# Reshaping a nanobody against a MoaD/ThiS family protein

The surface to be covered lies mostly on the strands of a MoaD/ThiS family protein from Planctomycetia, taking in nearby loops and a little of a helix. It mixes aromatic and aliphatic side chains with polar and charged ones.

Target sequence: MINITVEFFGIPRQRTGEAEASVSLGNDQGTLAGLLHQLSRDFIDFGDTCVVDGQLDPLYIANRDGEEFLTDPASTLKDGDRILILSSDAGG

Starting nanobody (VHH) sequence: QVQLVETGGGLVQAGGSLRLSCAASGRIIRVPNVAWFRQAPGTEREFVALIGYSGFTEYADSVKGRFVISRDNDKNMAYLQMNSLKSEDTAIYYCGARIITYDESTGRDVLDWYWGQGTQVTVSS

The two are predicted to dock like this:
Amino acid sequence: MINITVEFFGIPRQRTGEAEASVSLGNDQGTLAGLLHQLSRDFIDFGDTCVVDGQLDPLYIANRDGEEFLTDPASTLKDGDRILILSSDAGG
Amino acid sequence: QVQLVETGGGLVQAGGSLRLSCAASGRIIRVPNVAWFRQAPGTEREFVALIGYSGFTEYADSVKGRFVISRDNDKNMAYLQMNSLKSEDTAIYYCGARIITYDESTGRDVLDWYWGQGTQVTVSS
Repeated sequence: MINITVEFFGIPRQRTGEAEASVSLGNDQGTLAGLLHQLSRDFIDFGDTCVVDGQLDPLYIANRDGEEFLTDPASTLKDGDRILILSSDAGG
Repeated sequence: QVQLVETGGGLVQAGGSLRLSCAASGRIIRVPNVAWFRQAPGTEREFVALIGYSGFTEYADSVKGRFVISRDNDKNMAYLQMNSLKSEDTAIYYCGARIITYDESTGRDVLDWYWGQGTQVTVSS
């Protein structure tokens, strides 16, 4: 099991209703895609509006630990990672 | 070669203001996103603000209403206007930017993130 902290900003934050969530993933689910899958199960509105075909909609970005932006759904995650989900070029 | 350089840090009295600049240089096609993060001693780096190419902005709760991020796309510059500064704003401020460049070896556009080396902001009481 790996434990991931997710911070939500902008529209993702509105869709989850939370500033932050804790997510546990099995070691074989320890990827960005695995995280997004679990978040979609935990937060239906987020899954319906921010995730497309197992990936973040291009309007949003994932960042790890304030240091690395992640785009590849196969990006591996480690126990204790902090993932920020930010709006990118959403208008208005 | 792409470089990001932060300027404008320094010592300022509580309640004062500073304006940070982030300059991107090199053979740049476009800068879709610019973000500011900060890190105080003994803490993890935290998000401060982000601006998209269209001018869309995001702010951390701790700085909303006090900080304003802006950009000048023609100059590949971004700015962080920091008002009503508090001692807890003391940190190294890092500029990060998502930048599209042309890779001559592959003939393709490349999108990646770049980071500056940071600028110190110290707010005295």

All structures and binding effects here are computed, and none has been measured. Residues are numbered sequentially along each chain, without an antibody scheme. Each step makes one or more swaps in the working design, the best so far, and is compared with it.

## Step 1: Leucine in place of Pro32

Leucine replaces the binder's Pro32 in CDR1. The starting design has no reliable placement on the target, so the proline's partners are unknown. Predicted affinity decreases, and the placement stays uncertain, leaving no contacts to explain why.

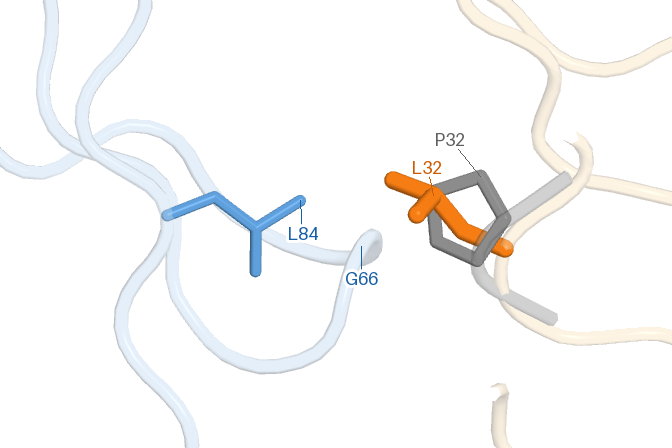
Leucine (orange) in place of Pro32 (gray), with target Gly66 and Leu84 (blue) and the old binder laid onto the new pose. Here and below, any dashes link polar atoms that lie close in one sampled model; some don't hold up in repeat predictions, and the text doesn't count them.

## Step 2: Isoleucine in place of Glu58

In CDR2, isoleucine replaces Glu58, whose partners are likewise unknown. Predicted binding is greatly improved, and this becomes the working design. The nanobody now has a defined placement, with Ile58 against target Leu86. In this background, a hydrophobic side chain probably suits that leucine better than a charged one.

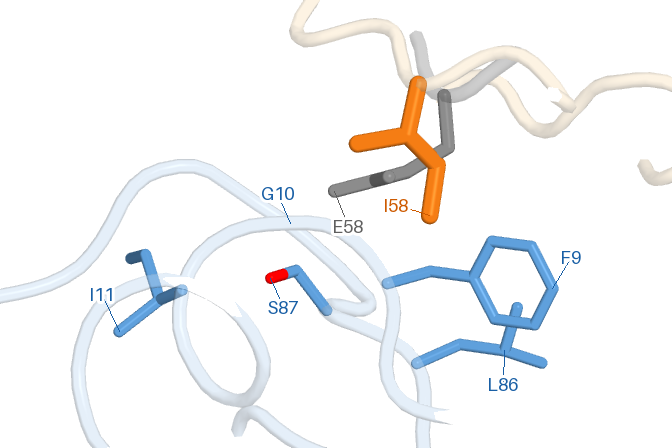
Isoleucine in place of Glu58, with target Phe9, Leu86 and Ser87.

## Step 3: Aspartate in place of Gly52

Gly52 in CDR2, which grazes target Ser88 and Asp89, becomes aspartate. Predicted affinity decreases sharply, and the complex is no longer reliably modelled. Crowding or repulsion from Asp89 could be responsible.

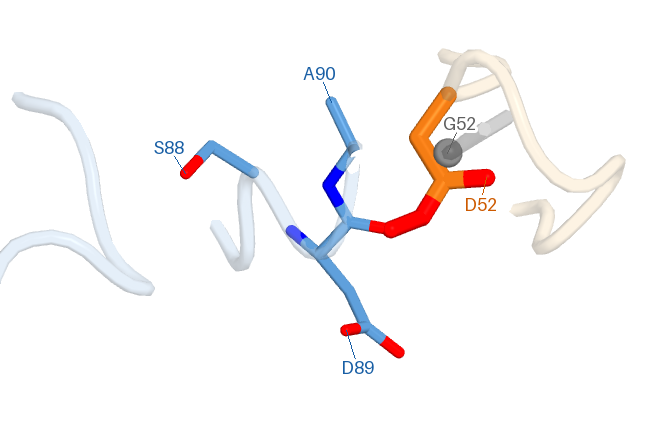
Aspartate in place of Gly52, with target Ser88, Asp89 and Ala90.

## Step 4: Histidine in place of Asn33

Histidine replaces Asn33, a CDR1 residue that rests against target Ser88 and hydrogen bonds to its backbone. Predicted binding is greatly reduced. No dependable placement remains, perhaps because the larger ring cannot reproduce the amide's bonding geometry.

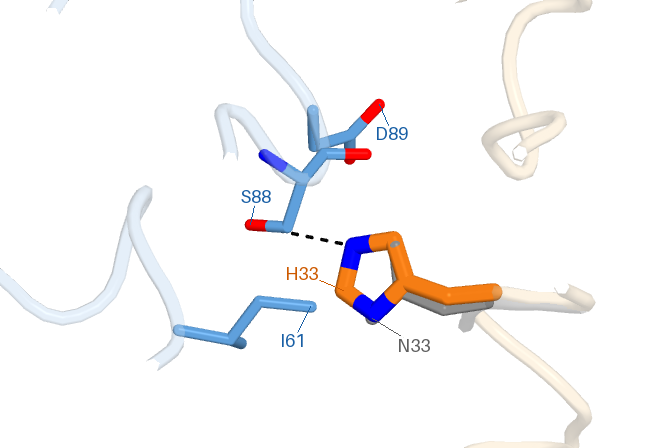
Histidine in place of Asn33, with target Ile61, Ser88 and Asp89.

## Step 5: Isoleucine in place of Gly52

The binder's Gly52, lightly touching target Ser88 and Asp89, now becomes isoleucine. A large decrease in predicted affinity follows, and the placement turns uncertain. A bulky hydrocarbon may fit poorly beside this polar loop.

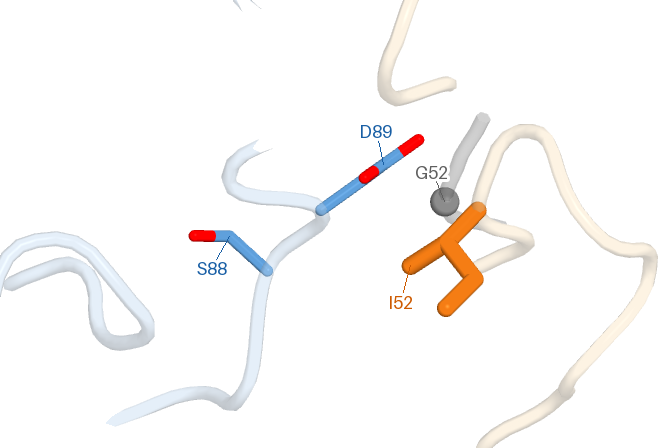
Isoleucine in place of Gly52, with target Ser88 and Asp89.

## Step 6: Glutamine, methionine and valine in place of Leu50, Phe56 and Arg98

In CDR2, glutamine replaces Leu50, which meets target Ser88, and methionine replaces Phe56, which covers target Ser87, Asp89 and Ala90. In CDR3, valine replaces Arg98, which brushes target Pro58, Tyr60 and Ile61. Predicted binding is much reduced, with no trustworthy pose. Lost CDR2 packing is plausible, but the swaps cannot be judged separately.

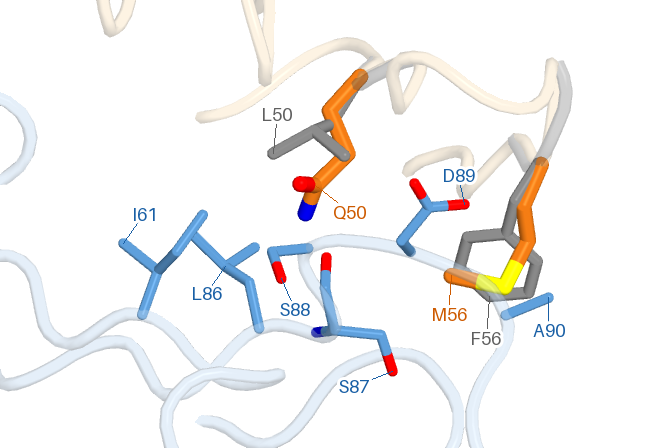
Glutamine and methionine in place of Leu50 and Phe56, laid onto the earlier pose, with target Ile61 and Leu86 through Ala90.

## Step 7: Valine, phenylalanine and alanine in place of Phe56, Ile58 and Trp113

Valine replaces Phe56 beside target Ser87, Asp89 and Ala90, and phenylalanine replaces Ile58 beside target Leu86. Alanine replaces CDR3's Trp113, which lies against target Ile61 and Phe69. Predicted affinity decreases steeply, and the interface is unresolved. Removing two aromatic side chains may cost more than adding one elsewhere can repay.

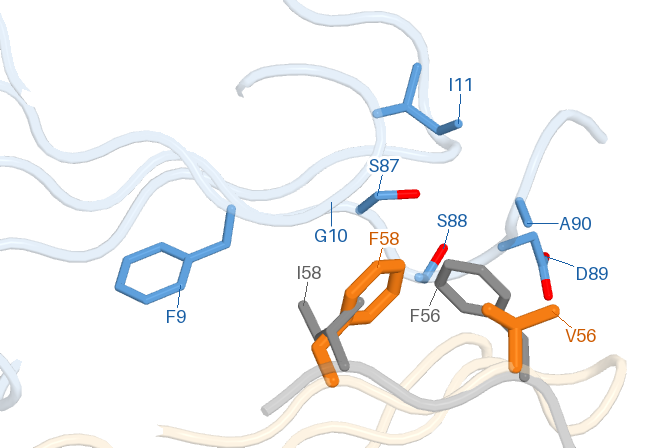
Valine and phenylalanine in place of Phe56 and Ile58, with target Phe9 and Ser87 through Ala90.

## Step 8: Valine in place of Gly52

Valine replaces Gly52 at the fringe of target Ser88 and Asp89. Predicted binding is strongly reduced, and no settled pose emerges. Like isoleucine, valine branches close to the backbone, where room may be scarce.

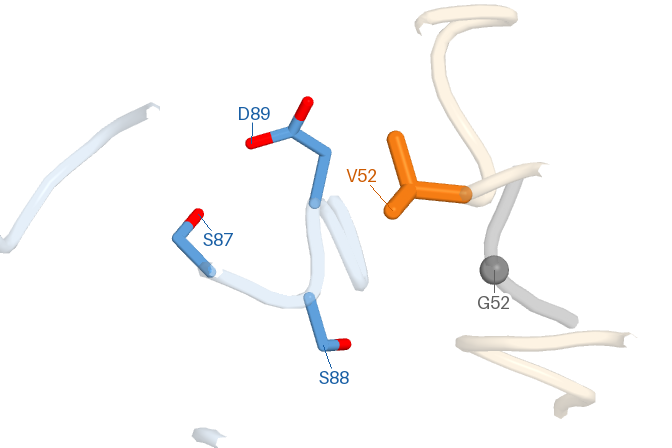
Valine in place of Gly52, with target Ser87, Ser88 and Asp89.

## Step 9: Serine in place of Gly52

The same glycine, skimming target Ser88 and Asp89, becomes serine. Predicted affinity increases, and Ser52 joins Ile58 in the working design. The serine touches Asp89 and hydrogen bonds to it, although binder Phe37 and Leu50 lose their respective contacts with target Leu84 and Ser88. Serine seems small enough to fit while offering a hydrogen bond donor that the aspartate, isoleucine and valine side chains lack.

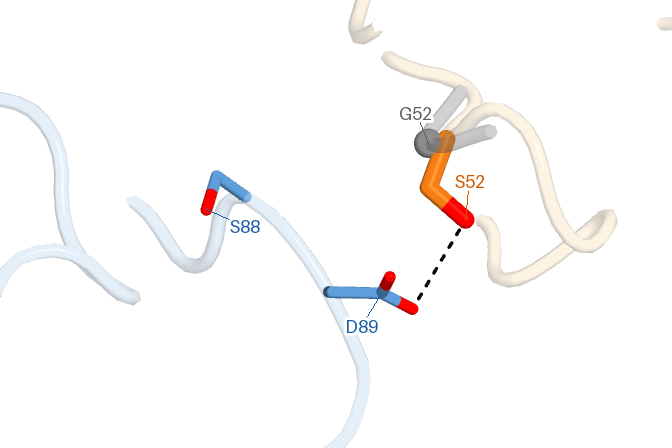
Serine in place of Gly52, with target Ser88 and Asp89.

## Step 10: Alanine, arginine and lysine in place of Ser52, Ser54 and Arg98

CDR2's Ser52 and Ser54, both hydrogen bonded to target Asp89, become alanine and arginine. Lysine replaces Arg98, now against target Ile61. Predicted affinity decreases greatly, leaving the placement in doubt. Losing both hydroxyls is a likely contributor, though no swap is isolated.

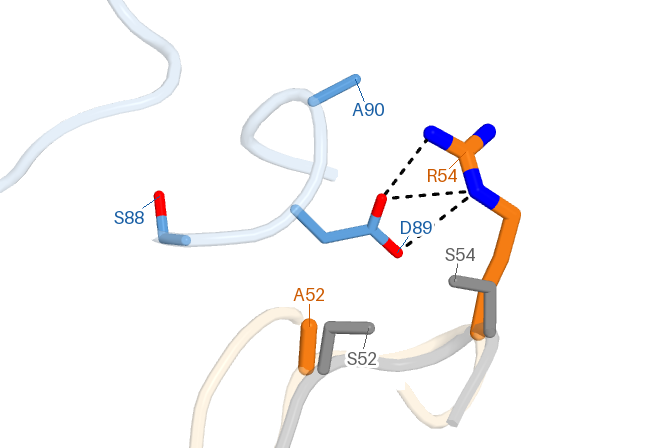
Alanine and arginine in place of Ser52 and Ser54, with target Ser88, Asp89 and Ala90.

## Step 11: Lysine, leucine and valine in place of Ser54, Phe56 and Ile58

Lysine replaces Ser54, a partner of target Asp89. Leucine replaces Phe56 over target Ser87, Asp89 and Ala90, and valine replaces Ile58 at target Leu86. Together they greatly reduce predicted binding.

Lys54 finds no lasting partner, Leu56 keeps only Asp89, and Val58 meets target Phe9. The binder also loses Asn33's hold on Ser88 and Ser52's hydrogen bond to Asp89, suggesting that contacts along this target loop depend on one another.

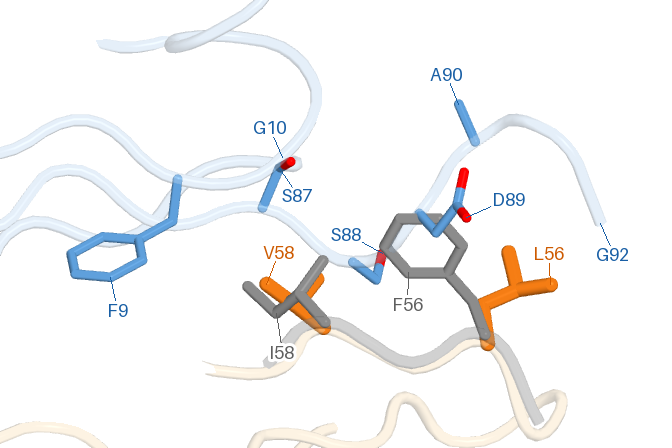
Leucine and valine in place of Phe56 and Ile58, with target Phe9, Ser87 and Asp89.

## Step 12: Threonine, asparagine and alanine in place of Asn33, Phe56 and Arg98

Threonine replaces Asn33 at target Ser88, asparagine replaces Phe56 along target Ser87, Asp89 and Ala90, and alanine replaces Arg98 at target Ile61. Predicted binding is severely reduced, and the nanobody cannot be placed reliably. Disturbing all three CDRs may remove too much support at once.

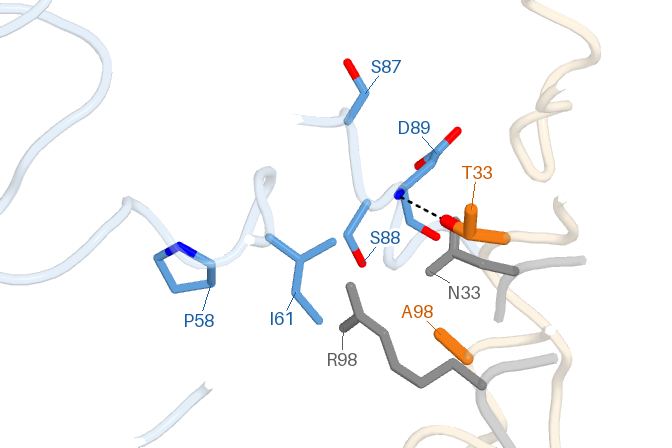
Threonine and alanine in place of Asn33 and Arg98, with target Pro58, Ile61 and Ser88.

## Step 13: Tyrosine, valine and methionine in place of Ser54, Phe56 and Trp113

Ser54 and Phe56, both contacting target Asp89, become tyrosine and valine. Methionine replaces Trp113 against target Ile61 and Phe69. There is a large decrease in predicted affinity, with no credible pose. The cause may combine a lost hydrogen bond with reduced aromatic packing.

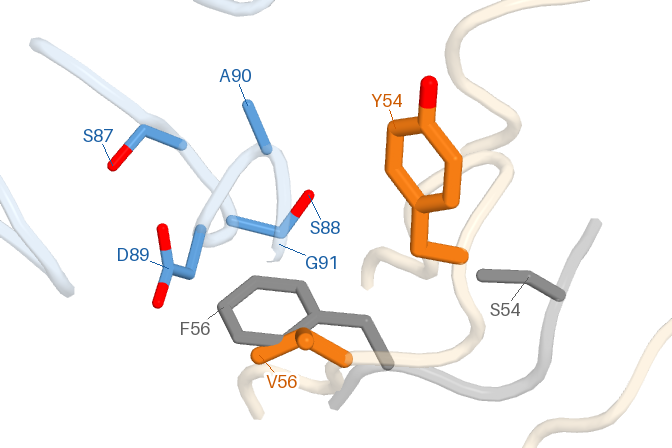
Tyrosine and valine in place of Ser54 and Phe56, with target Ser87 through Gly91.

## Step 14: Serine in place of Leu111

Leu111 in CDR3, which has no consistent target contact, becomes serine. Predicted binding is greatly reduced. Ser111 has no steady partner either, while binder Ile58 gains contact with target Ser87 and binder Asn33 loses its packing against Ser88. These shifts hardly explain so large an effect; the leucine may help shape CDR3.

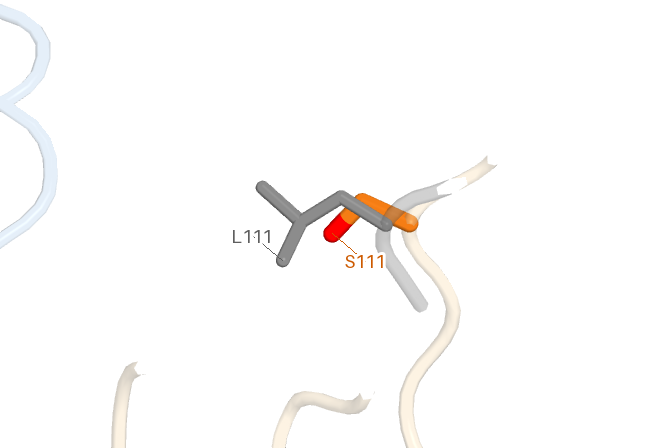
Serine in place of Leu111, with no target residue close enough to draw.

## Step 15: Glutamate, glutamine and aspartate in place of Ile58, Arg98 and Ser105

Glutamate returns in place of Ile58, which touches target Leu86. Glutamine replaces Arg98 at target Ile61, and aspartate replaces CDR3's Ser105, which has no regular target partner. Predicted binding is improved, and all three enter the working design.

Glu58 only grazes target Phe9, Gly10 and Ser87, while Gln98 and Asp105 make no persistent contact. Binder Asn33 trades its packing and backbone bond at target Ser88 for a different hydrogen bond to that residue, and binder Leu50 and Phe56 settle against it too. Ser52 keeps its hydrogen bond to target Asp89 but loses its packing there. This rearrangement may underlie the gain, which this step cannot assign to one swap.

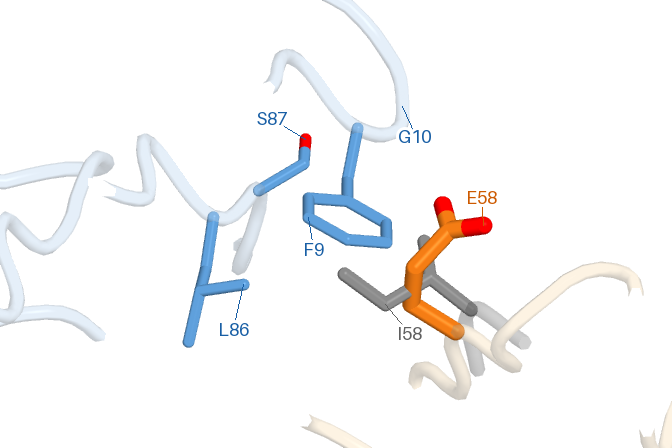
Glutamate in place of Ile58, with target Phe9, Gly10, Leu86 and Ser87.

## Step 16: Threonine, leucine and lysine in place of Ile29, Asn33 and Trp113

Threonine replaces CDR1's Ile29, which lacks a stable target contact. Leucine replaces Asn33, bonded to target Ser88, and lysine replaces Trp113 on target Ile61 and Phe69. Predicted affinity decreases sharply, and the pose becomes unreliable. Leucine's side chain cannot hydrogen bond and lysine brings charge to a hydrophobic patch, so either could contribute.

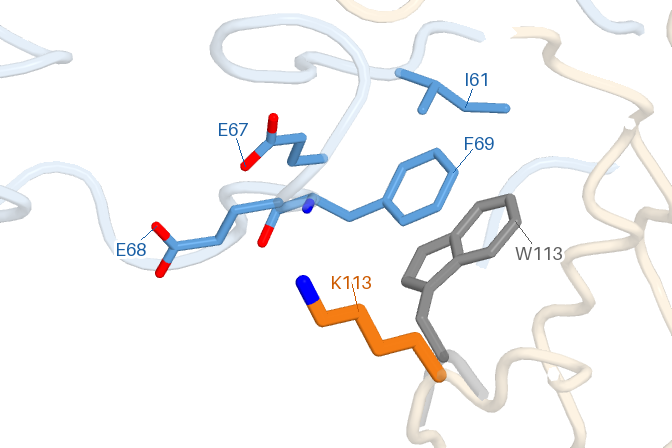
Lysine in place of Trp113, laid onto the earlier pose, with target Ile61, Glu67 and Phe69.

## Step 17: Arginine in place of Ser52

Arginine replaces Ser52, which hydrogen bonds to target Asp89. Predicted binding is much reduced, without a dependable placement. Although the charge complements Asp89, size probably matters more, as the other larger side chains tried here also suggest.

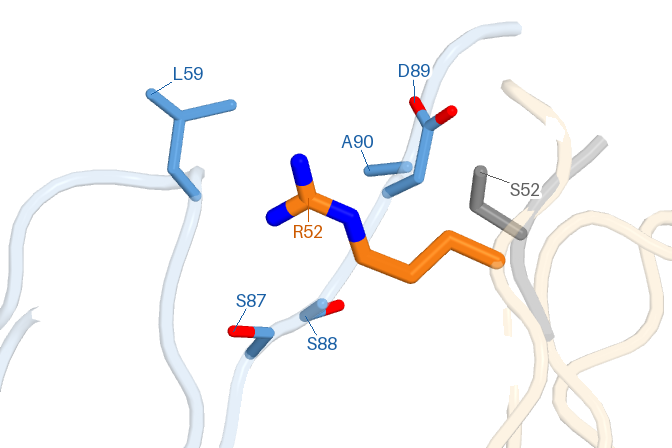
Arginine in place of Ser52, with target Leu59 and Ser87 through Ala90.

## Step 18: Arginine in place of Pro32

The binder's Pro32, without a lasting target contact, becomes arginine. Predicted affinity decreases, and the arginine finds no steady partner. Contacts offer no explanation, but the similar result with leucine suggests that proline helps hold CDR1 in shape.

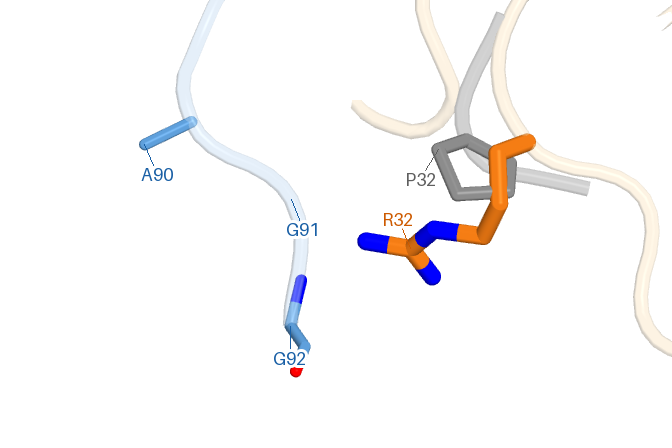
Arginine in place of Pro32, with target Ala90, Gly91 and Gly92.

## Step 19: Arginine in place of Gln98

Arginine returns in place of Gln98, which makes no sustained target contact. Predicted binding is greatly reduced, although Arg98 makes none either. This single swap shows that the predictions prefer glutamine in this background, possibly through loop shape or charge, since direct contacts do not account for it.

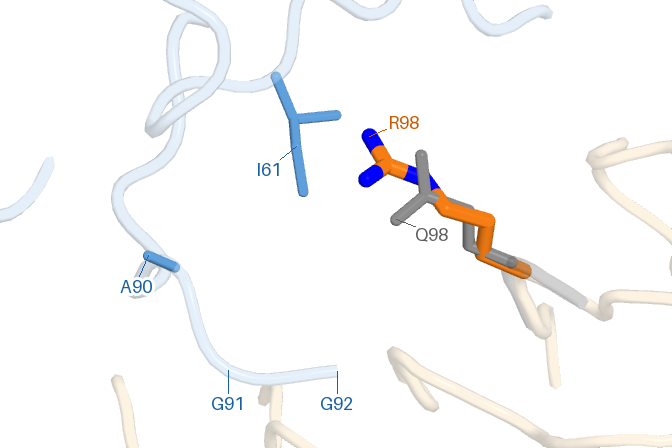
Arginine in place of Gln98, with target Ile61 and Ala90 through Gly92.

## The final design: Serine, glutamine and aspartate in place of Gly52, Arg98 and Ser105

The design from step 15 is the best overall, with predicted binding greatly improved over the start. It carries Ser52, Gln98 and Asp105, and position 58 is back to its original glutamate.

Final sequence: QVQLVETGGGLVQAGGSLRLSCAASGRIIRVPNVAWFRQAPGTEREFVALISYSGFTEYADSVKGRFVISRDNDKNMAYLQMNSLKSEDTAIYYCGAQIITYDEDTGRDVLDWYWGQGTQVTVSS

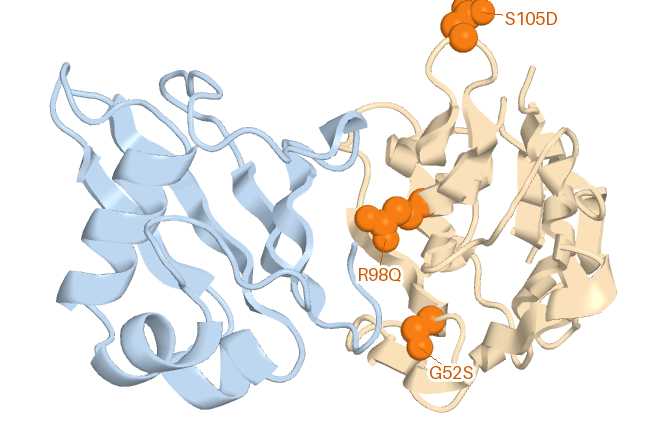
The final complex, with the target pale blue, the binder pale orange and the side chains that differ from the start as orange spheres.

## What this target wants from a binder

At the target's Ser88 and Asp89, the predictions favor compact hydrogen bonding side chains: binder Asn33 for the former, and Ser52 and Ser54 for the latter. Binder Leu50 and Phe56 supply hydrophobic packing alongside. On the strands, Trp113 lays a large ring against target Ile61 and Phe69. Positions 50, 54, 56 and 113 change only in combinations, so their individual needs are less certain.

The framework, untested by swaps, carries much of the remaining modelled interface. Its Phe37 meets target Asn63, Gly66 and Phe69, its Phe47 covers target Phe9 and Leu86, and its Trp115 rests on target Glu67 and Phe69, hydrogen bonding to the Glu67 backbone. Binder Glu44 and Asp61 form salt bridges with target Arg82 and Arg13, respectively, while binder Arg45 adds a backbone hydrogen bond with Arg82.

Away from steady contacts, the predictions favor keeping the binder's Pro32, Gln98 and Leu111. Asp105 is never tested alone, and isoleucine at 58 helps the starting sequence but is not required in the final one. Above all, the predictions argue against bulky, branched or charged residues at 52, histidine at 33, restoring arginine at 98, and combinations that strip away the interface's aromatic rings or serine hydroxyls.